# Side-chain changes in a minibinder for a thioredoxin-like fold protein

The target is a thioredoxin-like fold domain-containing protein, or possibly one domain of it: MSSRRIEIFSAGCRLCQETINLVRDLACPSCNVSVLDMNDARIAERAKKLGVKSVPAVAIDGKLAGCCDGRGPDAETLKTAGLGQPL

The starting binder has 74 residues and three helices: NELAIWLLAVDYRTFKNEFESMSKKEALEEIRNLEKRDRRIARKYEKLGEKDQAFVAKQVLQMLKEFRRRIKSQ

Co-folded model of the target and the binder:
Amino acid sequence: MSSRRIEIFSAGCRLCQETINLVRDLACPSCNVSVLDMNDARIAERAKKLGVKSVPAVAIDGKLAGCCDGRGPDAETLKTAGLGQPL
Amino acid sequence: NELAIWLLAVDYRTFKNEFESMSKKEALEEIRNLEKRDRRIARKYEKLGEKDQAFVAKQVLQMLKEFRRRIKSQ
């Protein structure tokens, strides 16, 4: 069965929590959402390889959801990247 | 080390973005909360012998102190 892999890179700050809430509100049953803690060295290495510049950052199926000015992605960016769309 | 330096740059950008999006009062309160969190992280990693992660947590505390100073001078 197909699923959409959603990864949220978080430092535990207020903006990070807001993005986690937004993603969970938009996620559908076929979305597999993981909150990844940047304090973990393995998580930080993955974020570095993906080109994360600041957190919160969201990757959908291994690709960063493109976003603006170093802020986390908004609802429209996430929907355009496929979040919440049925598979 | 390279990962630690990269991570501090990410932290700086992250804090700058966050504090610019809130009032002076809210930013100072968030800085206090983040300082408490990073003191706990530093103690944790010191106990584990993880010197690199403890160093990063301590550098974040210095970064937060500078943000607090700048915000208070506004």

The site is made largely of target loops, around Ala11 to Cys13, Met38 and Asn39, Lys53 to Val55, and Gly70. Helices contribute Arg14 and Leu15 and the stretch from Ala44 to Lys48. The starting binder meets this surface mainly with its first helix, helped by its second.

All structures here, and all verdicts on binding, are computed rather than measured. Each variant is built on and compared with the current lead, the best design up to that point.

## Glu18Val + Met22Trp

Does Glu18Val + Met22Trp compromise binding?

Yes, predicted binding is severely compromised. Binder Glu18, in the first helix, rests against target Cys13 and Leu15 and hydrogen-bonds to the backbone of Arg14 and Leu15, while binder Met22, in a loop, only grazes Arg14. The variant cannot be placed reliably on the target. Valine's side chain cannot form those bonds, a plausible cause, though the bulky tryptophan may contribute.

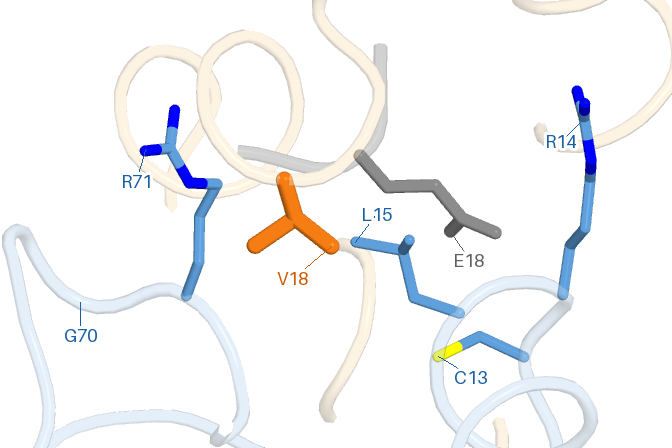
Glu18Val overlaid on the earlier pose, with the old side chain gray, the new one orange, and target residues including Cys13, Arg14 and Leu15 blue. Throughout, dashed lines are the polar contacts of just the one model drawn; some don't hold up in repeat predictions, and the text doesn't count them.

## Glu26Arg

What would you expect Glu26Arg to do to the strength of binding, if anything?

It is expected to weaken it greatly. Binder Glu26, in the second helix, forms a salt bridge with target Arg14, and with arginine there no dependable complex emerges. Reversing the charge probably turns attraction into repulsion.

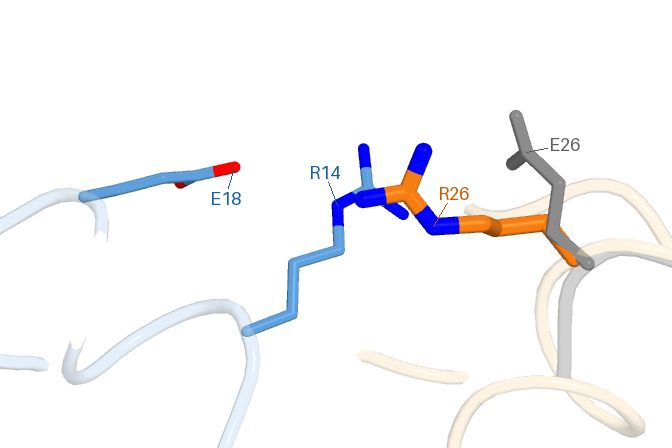
Glu26Arg overlaid on the earlier pose, near the target's Arg14 and Glu18.

## Trp6Ala + Glu18Tyr

Is it true that the Trp6Ala + Glu18Tyr variant and the current lead bind about equally?

No, the variant is predicted to bind far worse, and its position on the target is uncertain. Binder Trp6, in the first helix, lies against target Met38, Ala44, Ala47 and Lys48. Alanine removes most of that nonpolar surface, while tyrosine replaces the backbone-binding carboxylate of binder Glu18. Either loss could be responsible.

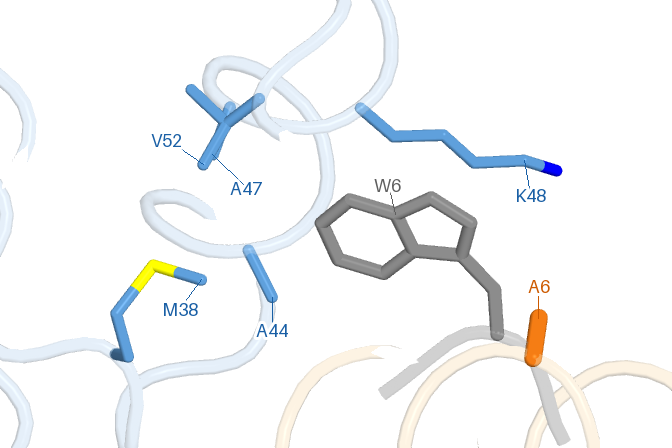
Trp6Ala overlaid on the earlier pose, among target Met38, Ala44, Ala47 and Lys48.

## Asn17Tyr + Glu18Arg

Does Asn17Tyr + Glu18Arg give better affinity than the current lead has?

No, the modelled affinity is much poorer. Binder Asn17, in the first helix, hydrogen-bonds to the backbone of target Gly70, but the variant has no trustworthy placement from which to read new contacts. Arginine at binder position 18 would put a positive charge beside target Arg14, which probably suits the site badly. The tyrosine's share cannot be separated.

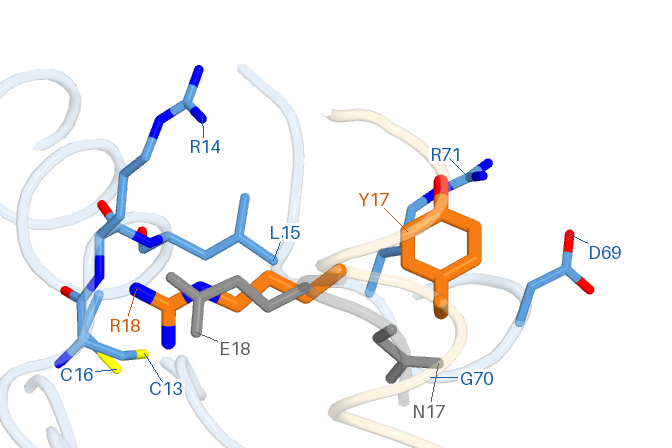
Asn17Tyr + Glu18Arg overlaid on the earlier pose, near target Cys13, Arg14, Leu15 and Gly70.

## Leu3Met + Glu18Lys

What is the consequence of Leu3Met + Glu18Lys for binding?

Computed binding is sharply reduced, with no convincing bound arrangement. Binder Leu3, early in the first helix, sits against target Ala44 and Glu45. Methionine keeps its nonpolar character, whereas lysine reverses the charge of binder Glu18. All four variants lacking that glutamate fare badly, which suggests it matters, although each carries a second change.

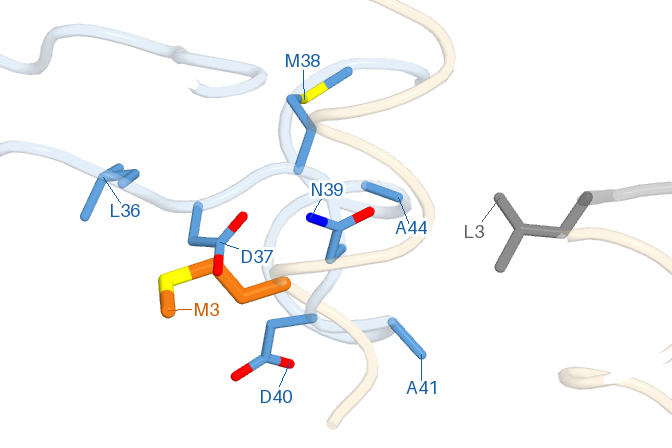
Leu3Met overlaid on the earlier pose, beside target Leu36 through Ala41 and Ala44.

## Arg37Tyr

Is Arg37Tyr favourable or unfavourable for binding?

It is predicted to be favourable, and this variant becomes the current lead. Binder Arg37, in the second helix, hydrogen-bonds to the backbone of target Ala11 and touches Gly12. Tyrosine lies against both and hydrogen-bonds to target Asn39. Elsewhere, binder Leu3, Glu30 and Tyr45 gain packing against target Ala41, Arg14 and Asn39, respectively. An uncharged, largely nonpolar side chain may cover these small loop residues better than arginine does.

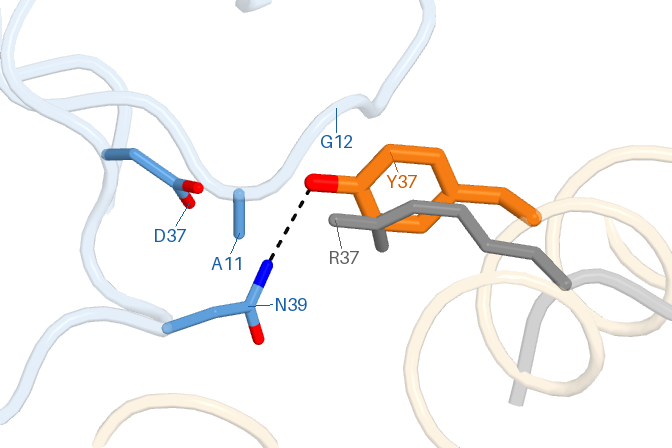
Arg37Tyr with target Ala11, Gly12, Asp37 and Asn39.

## Thr14Val + Gln53Trp

Is binding compromised by Thr14Val + Gln53Trp?

Yes, the predicted loss is large, and the variant finds no clear seat on the target. Binder Thr14, in the first helix, touches target Val55 and hydrogen-bonds to its backbone, while binder Gln53, in the third, just brushes Asn39 and Ala41. Valine has roughly threonine's shape without the hydroxyl, so a lost bond is one possible cause. Crowding by tryptophan is another.

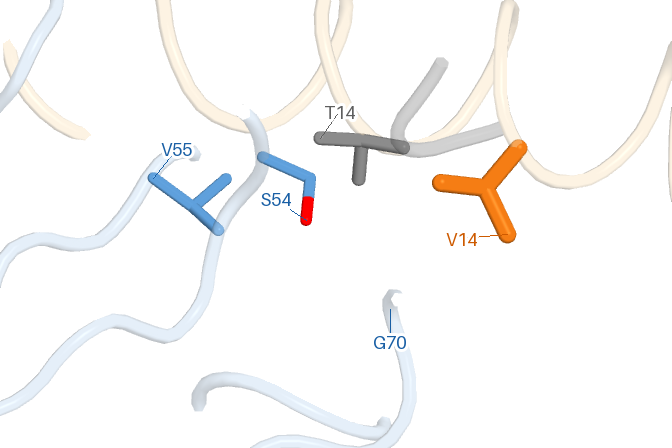
Thr14Val overlaid on the earlier pose, near target Ser54, Val55 and Gly70.

## Glu35Asp + Lys72Arg

What, if anything, should Glu35Asp + Lys72Arg do to binding strength?

It is predicted to strengthen binding, and both changes join Arg37Tyr in the current lead. Binder positions 35 and 72, in the second and third helices, keep their charges and make no lasting contact with the target before or after. The contacts do not explain this gain.

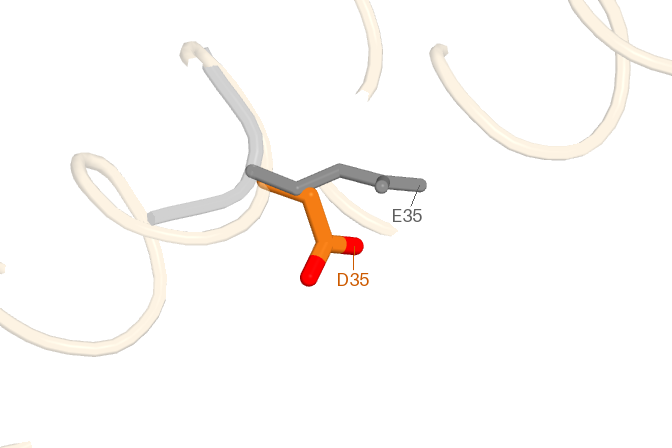
Glu35Asp, with no target residue close enough to draw.

## Asp11Met + Asp38Tyr

The Asp11Met + Asp38Tyr variant and the current lead bind about equally: true or false?

False; the variant is computed to bind better, and both changes are carried forward. In the binder's first helix, Asp11 hardly reaches target Ala11, whereas methionine settles against it. In the second, Asp38 has no stable partner on the target, whereas tyrosine hydrogen-bonds to the Ala11 backbone and to Asn39, and also leans on Asn39.

Binder Tyr37 gives up its own contacts with those two residues, and binder Gln53 gains packing against target Ala41. Longer, uncharged side chains seem to span gaps that the aspartates leave open, but neither change can be credited alone.

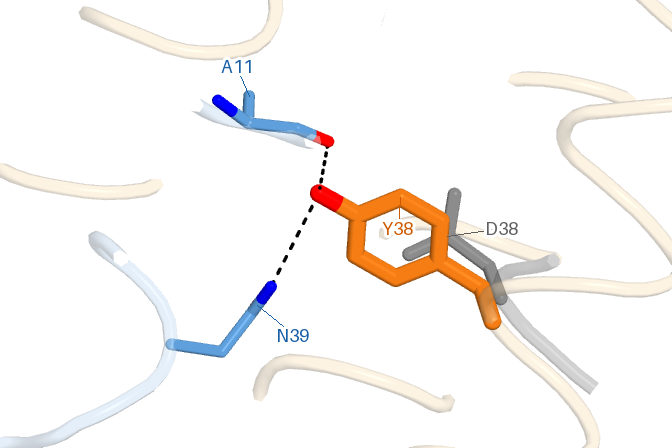
Asp38Tyr with target Ala11 and Asn39.

## Ile5Lys + Lys58Arg

Does Ile5Lys + Lys58Arg improve on the current lead's affinity?

No, predicted affinity is about equal, and the lead stays. Binder positions 5 and 58, in the first and third helices, do not engage the target steadily in either form. The salt bridge from binder Glu2 to target Lys48 disappears at no evident cost.

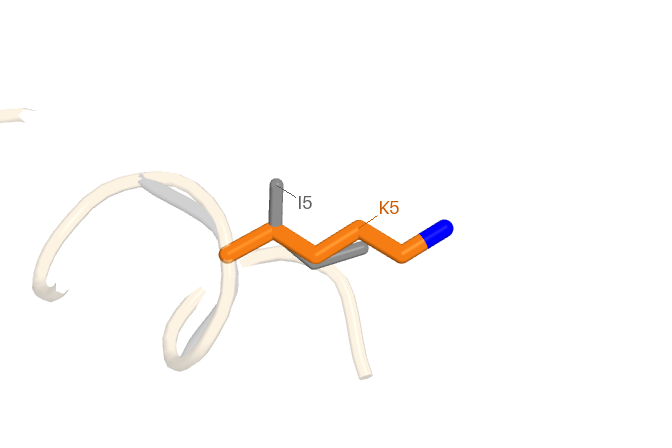
Ile5Lys, with no target residue near enough to show.

## Glu2Gln + Ile41Leu

How would you sum up the effect of Glu2Gln + Ile41Leu on binding?

Modelled binding is essentially unaltered, and the changes are not kept. Glutamine at the start of the binder's first helix loses the salt bridge to target Lys48, again suggesting that it is dispensable. Leucine in the second helix touches target Asn39 as its isomer isoleucine does. A hydrogen bond from binder Ser21 to target Arg71 also goes.

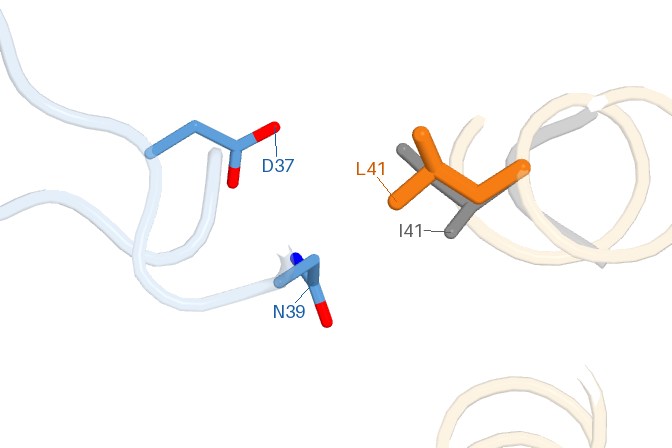
Ile41Leu with target Asp37 and Asn39.

## Glu26Asp

Would you call Glu26Asp favourable or unfavourable?

Neither; it looks neutral in the prediction, so the lead is unchanged. Binder Glu26 by now only skims target Arg14, and the shorter aspartate does the same. Set beside Glu26Arg, which was made in an earlier design, this suggests that avoiding positive charge matters more here than forming a salt bridge.

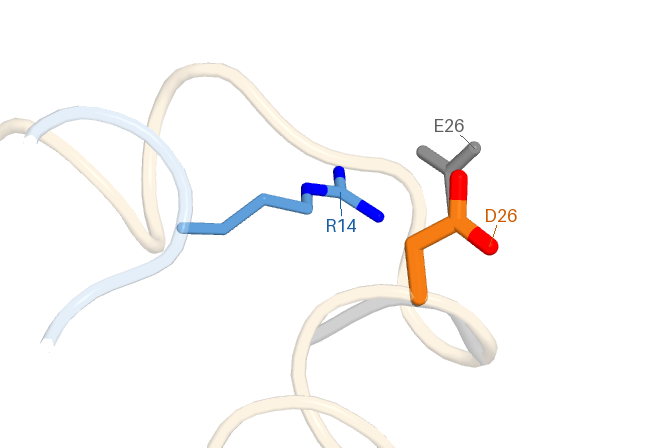
Glu26Asp with target Arg14.

## Asn17Gln + Tyr37Leu

Does binding suffer with Asn17Gln + Tyr37Leu?

No, predicted binding stays about the same, and the lead stands. Binder Asn17 now rests against target Gly70, as does glutamine, and leucine preserves the contact of binder Tyr37 with target Gly12. The bond from binder Ser21 to target Arg71 is lost. With Tyr38 in place, binder position 37 apparently needs neither a ring nor a hydroxyl.

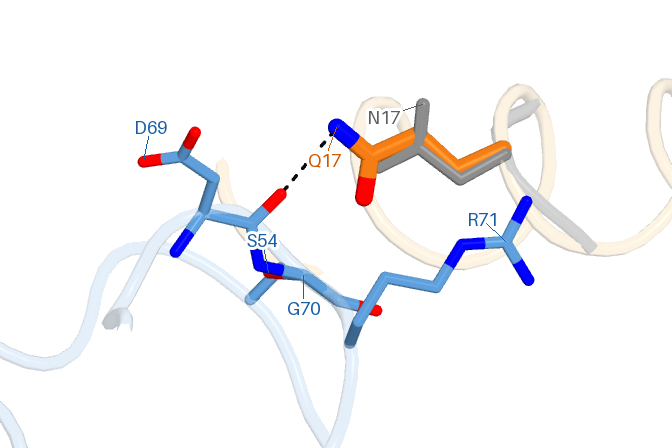
Asn17Gln with target Ser54, Asp69, Gly70 and Arg71.

## Lys47Arg

What do you expect Lys47Arg to do to binding?

Probably nothing, as computed binding is about level, and the change is not adopted. One positive side chain replaces another in the binder's second helix, and neither holds a contact with the target.

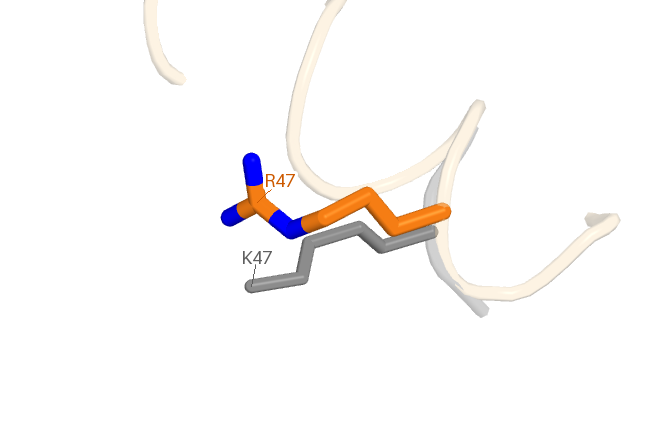
Lys47Arg, with no target residue within drawing range.

## Phe55Trp

Is it fair to say that the Phe55Trp variant and the current lead bind about equally?

Yes, they are predicted to be about equal, and phenylalanine stays. Neither aromatic side chain at this position in the binder's third helix touches the target consistently. Binder Ser21 again loses its bond to target Arg71 without apparent penalty.

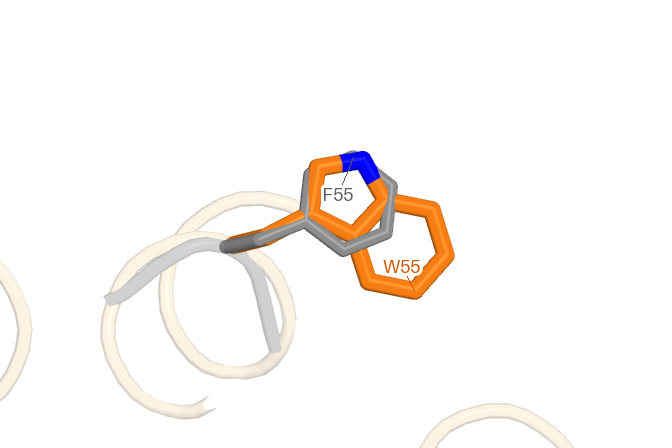
Phe55Trp, with no target residue close enough to appear.

## Arg13Gln + Glu30Trp

Does Arg13Gln + Glu30Trp give this binder better affinity than the current lead?

No, predicted affinity is poorer, and the variant is dropped. Binder Arg13, in the first helix, hydrogen-bonds to the backbone of target Lys53, a residue the shorter glutamine scarcely reaches. Binder Glu30, in the second helix, lies against target Arg14 and bonds to its backbone, whereas tryptophan only grazes Cys13 and Arg14.

Other contacts shift too. Binder Phe15 gains packing against target Ala11 and Cys13, and binder Glu18 against Leu15, but binder Met11, Asn17 and Ser21 lose their contacts with target Ala11, Gly70 and Arg71. The new packing apparently fails to make up for these losses and the missing backbone bonds, though either change could dominate.

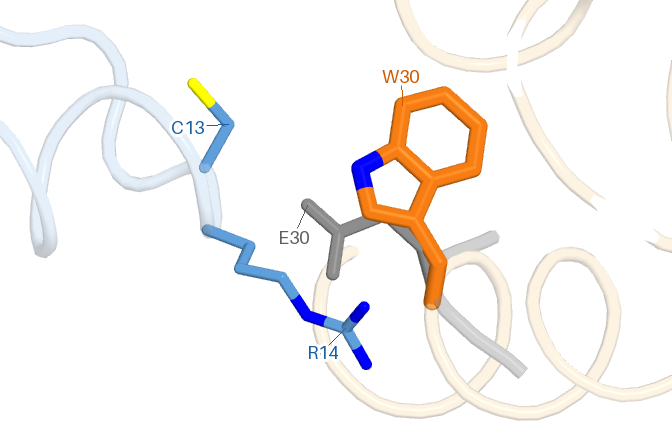
Glu30Trp with target Cys13 and Arg14.

## Tyr37Met + Tyr45Arg

In brief, what does Tyr37Met + Tyr45Arg mean for binding?

Predicted binding is about unaltered, and the lead remains. Both positions are in the binder's second helix. Methionine covers target Gly12 as tyrosine does, and arginine keeps the hydrogen bond of Tyr45 to the backbone of target Asn39 but loses the packing. Binder Glu18 gains packing against target Leu15, while binder Ser21 and Gln53 let go of target Arg71 and Ala41.

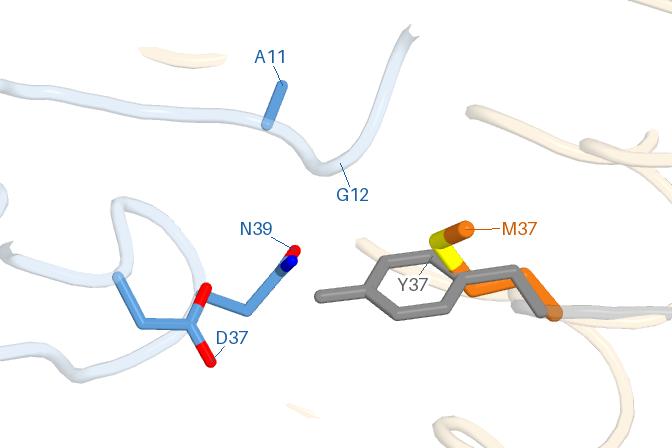
Tyr37Met with target Ala11, Gly12, Asp37 and Asn39.

## Asp11Met + Glu35Asp + Arg37Tyr + Asp38Tyr + Lys72Arg

Which design is best overall?

The one carrying these five changes, which has a confidently modelled interface and is predicted to bind far better than the start: NELAIWLLAVMYRTFKNEFESMSKKEALEEIRNLDKYYRRIARKYEKLGEKDQAFVAKQVLQMLKEFRRRIRSQ

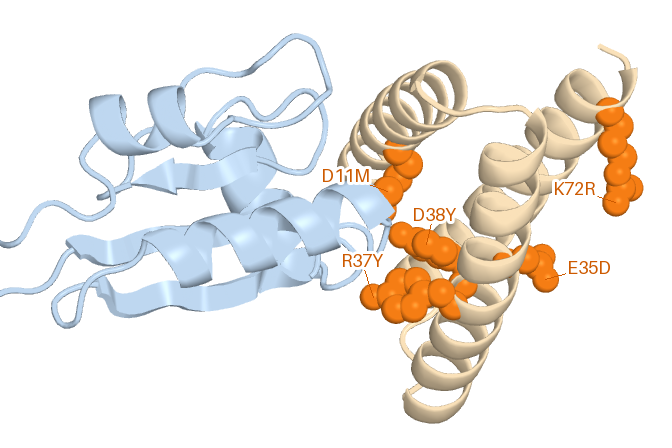
The final complex, with the target pale blue, the binder pale orange, and side chains that differ from the start as orange spheres.

## What does this target want from a binder?

The predictions favour polar side chains that hydrogen-bond to the target's backbone. Binder Glu18 does this at target Arg14 and Leu15, where a helix begins and exposed amide groups would suit a carboxylate. Binder Glu30, Thr14 and Arg13 do it at target Arg14, Val55 and Lys53, respectively. The large ring of binder Trp6 adds nonpolar cover around target Met38 and Ala44. The importance of each is inferred from paired changes.

Near target Ala11, Gly12 and Asn39, they favour sizeable uncharged side chains: methionine at binder position 11 together with tyrosine at 38, and tyrosine at 37, where leucine or methionine then also seems to serve. Binder positions 17 and 41 tolerate close relatives, position 45 tolerates an arginine that keeps its backbone bond, and the polar contacts of Glu2 and Ser21 appear optional.

The predictions argue against positive charge at binder positions 18 and 26, near target Arg14, against shrinking Trp6, and against trading backbone hydrogen bonds for nonpolar bulk.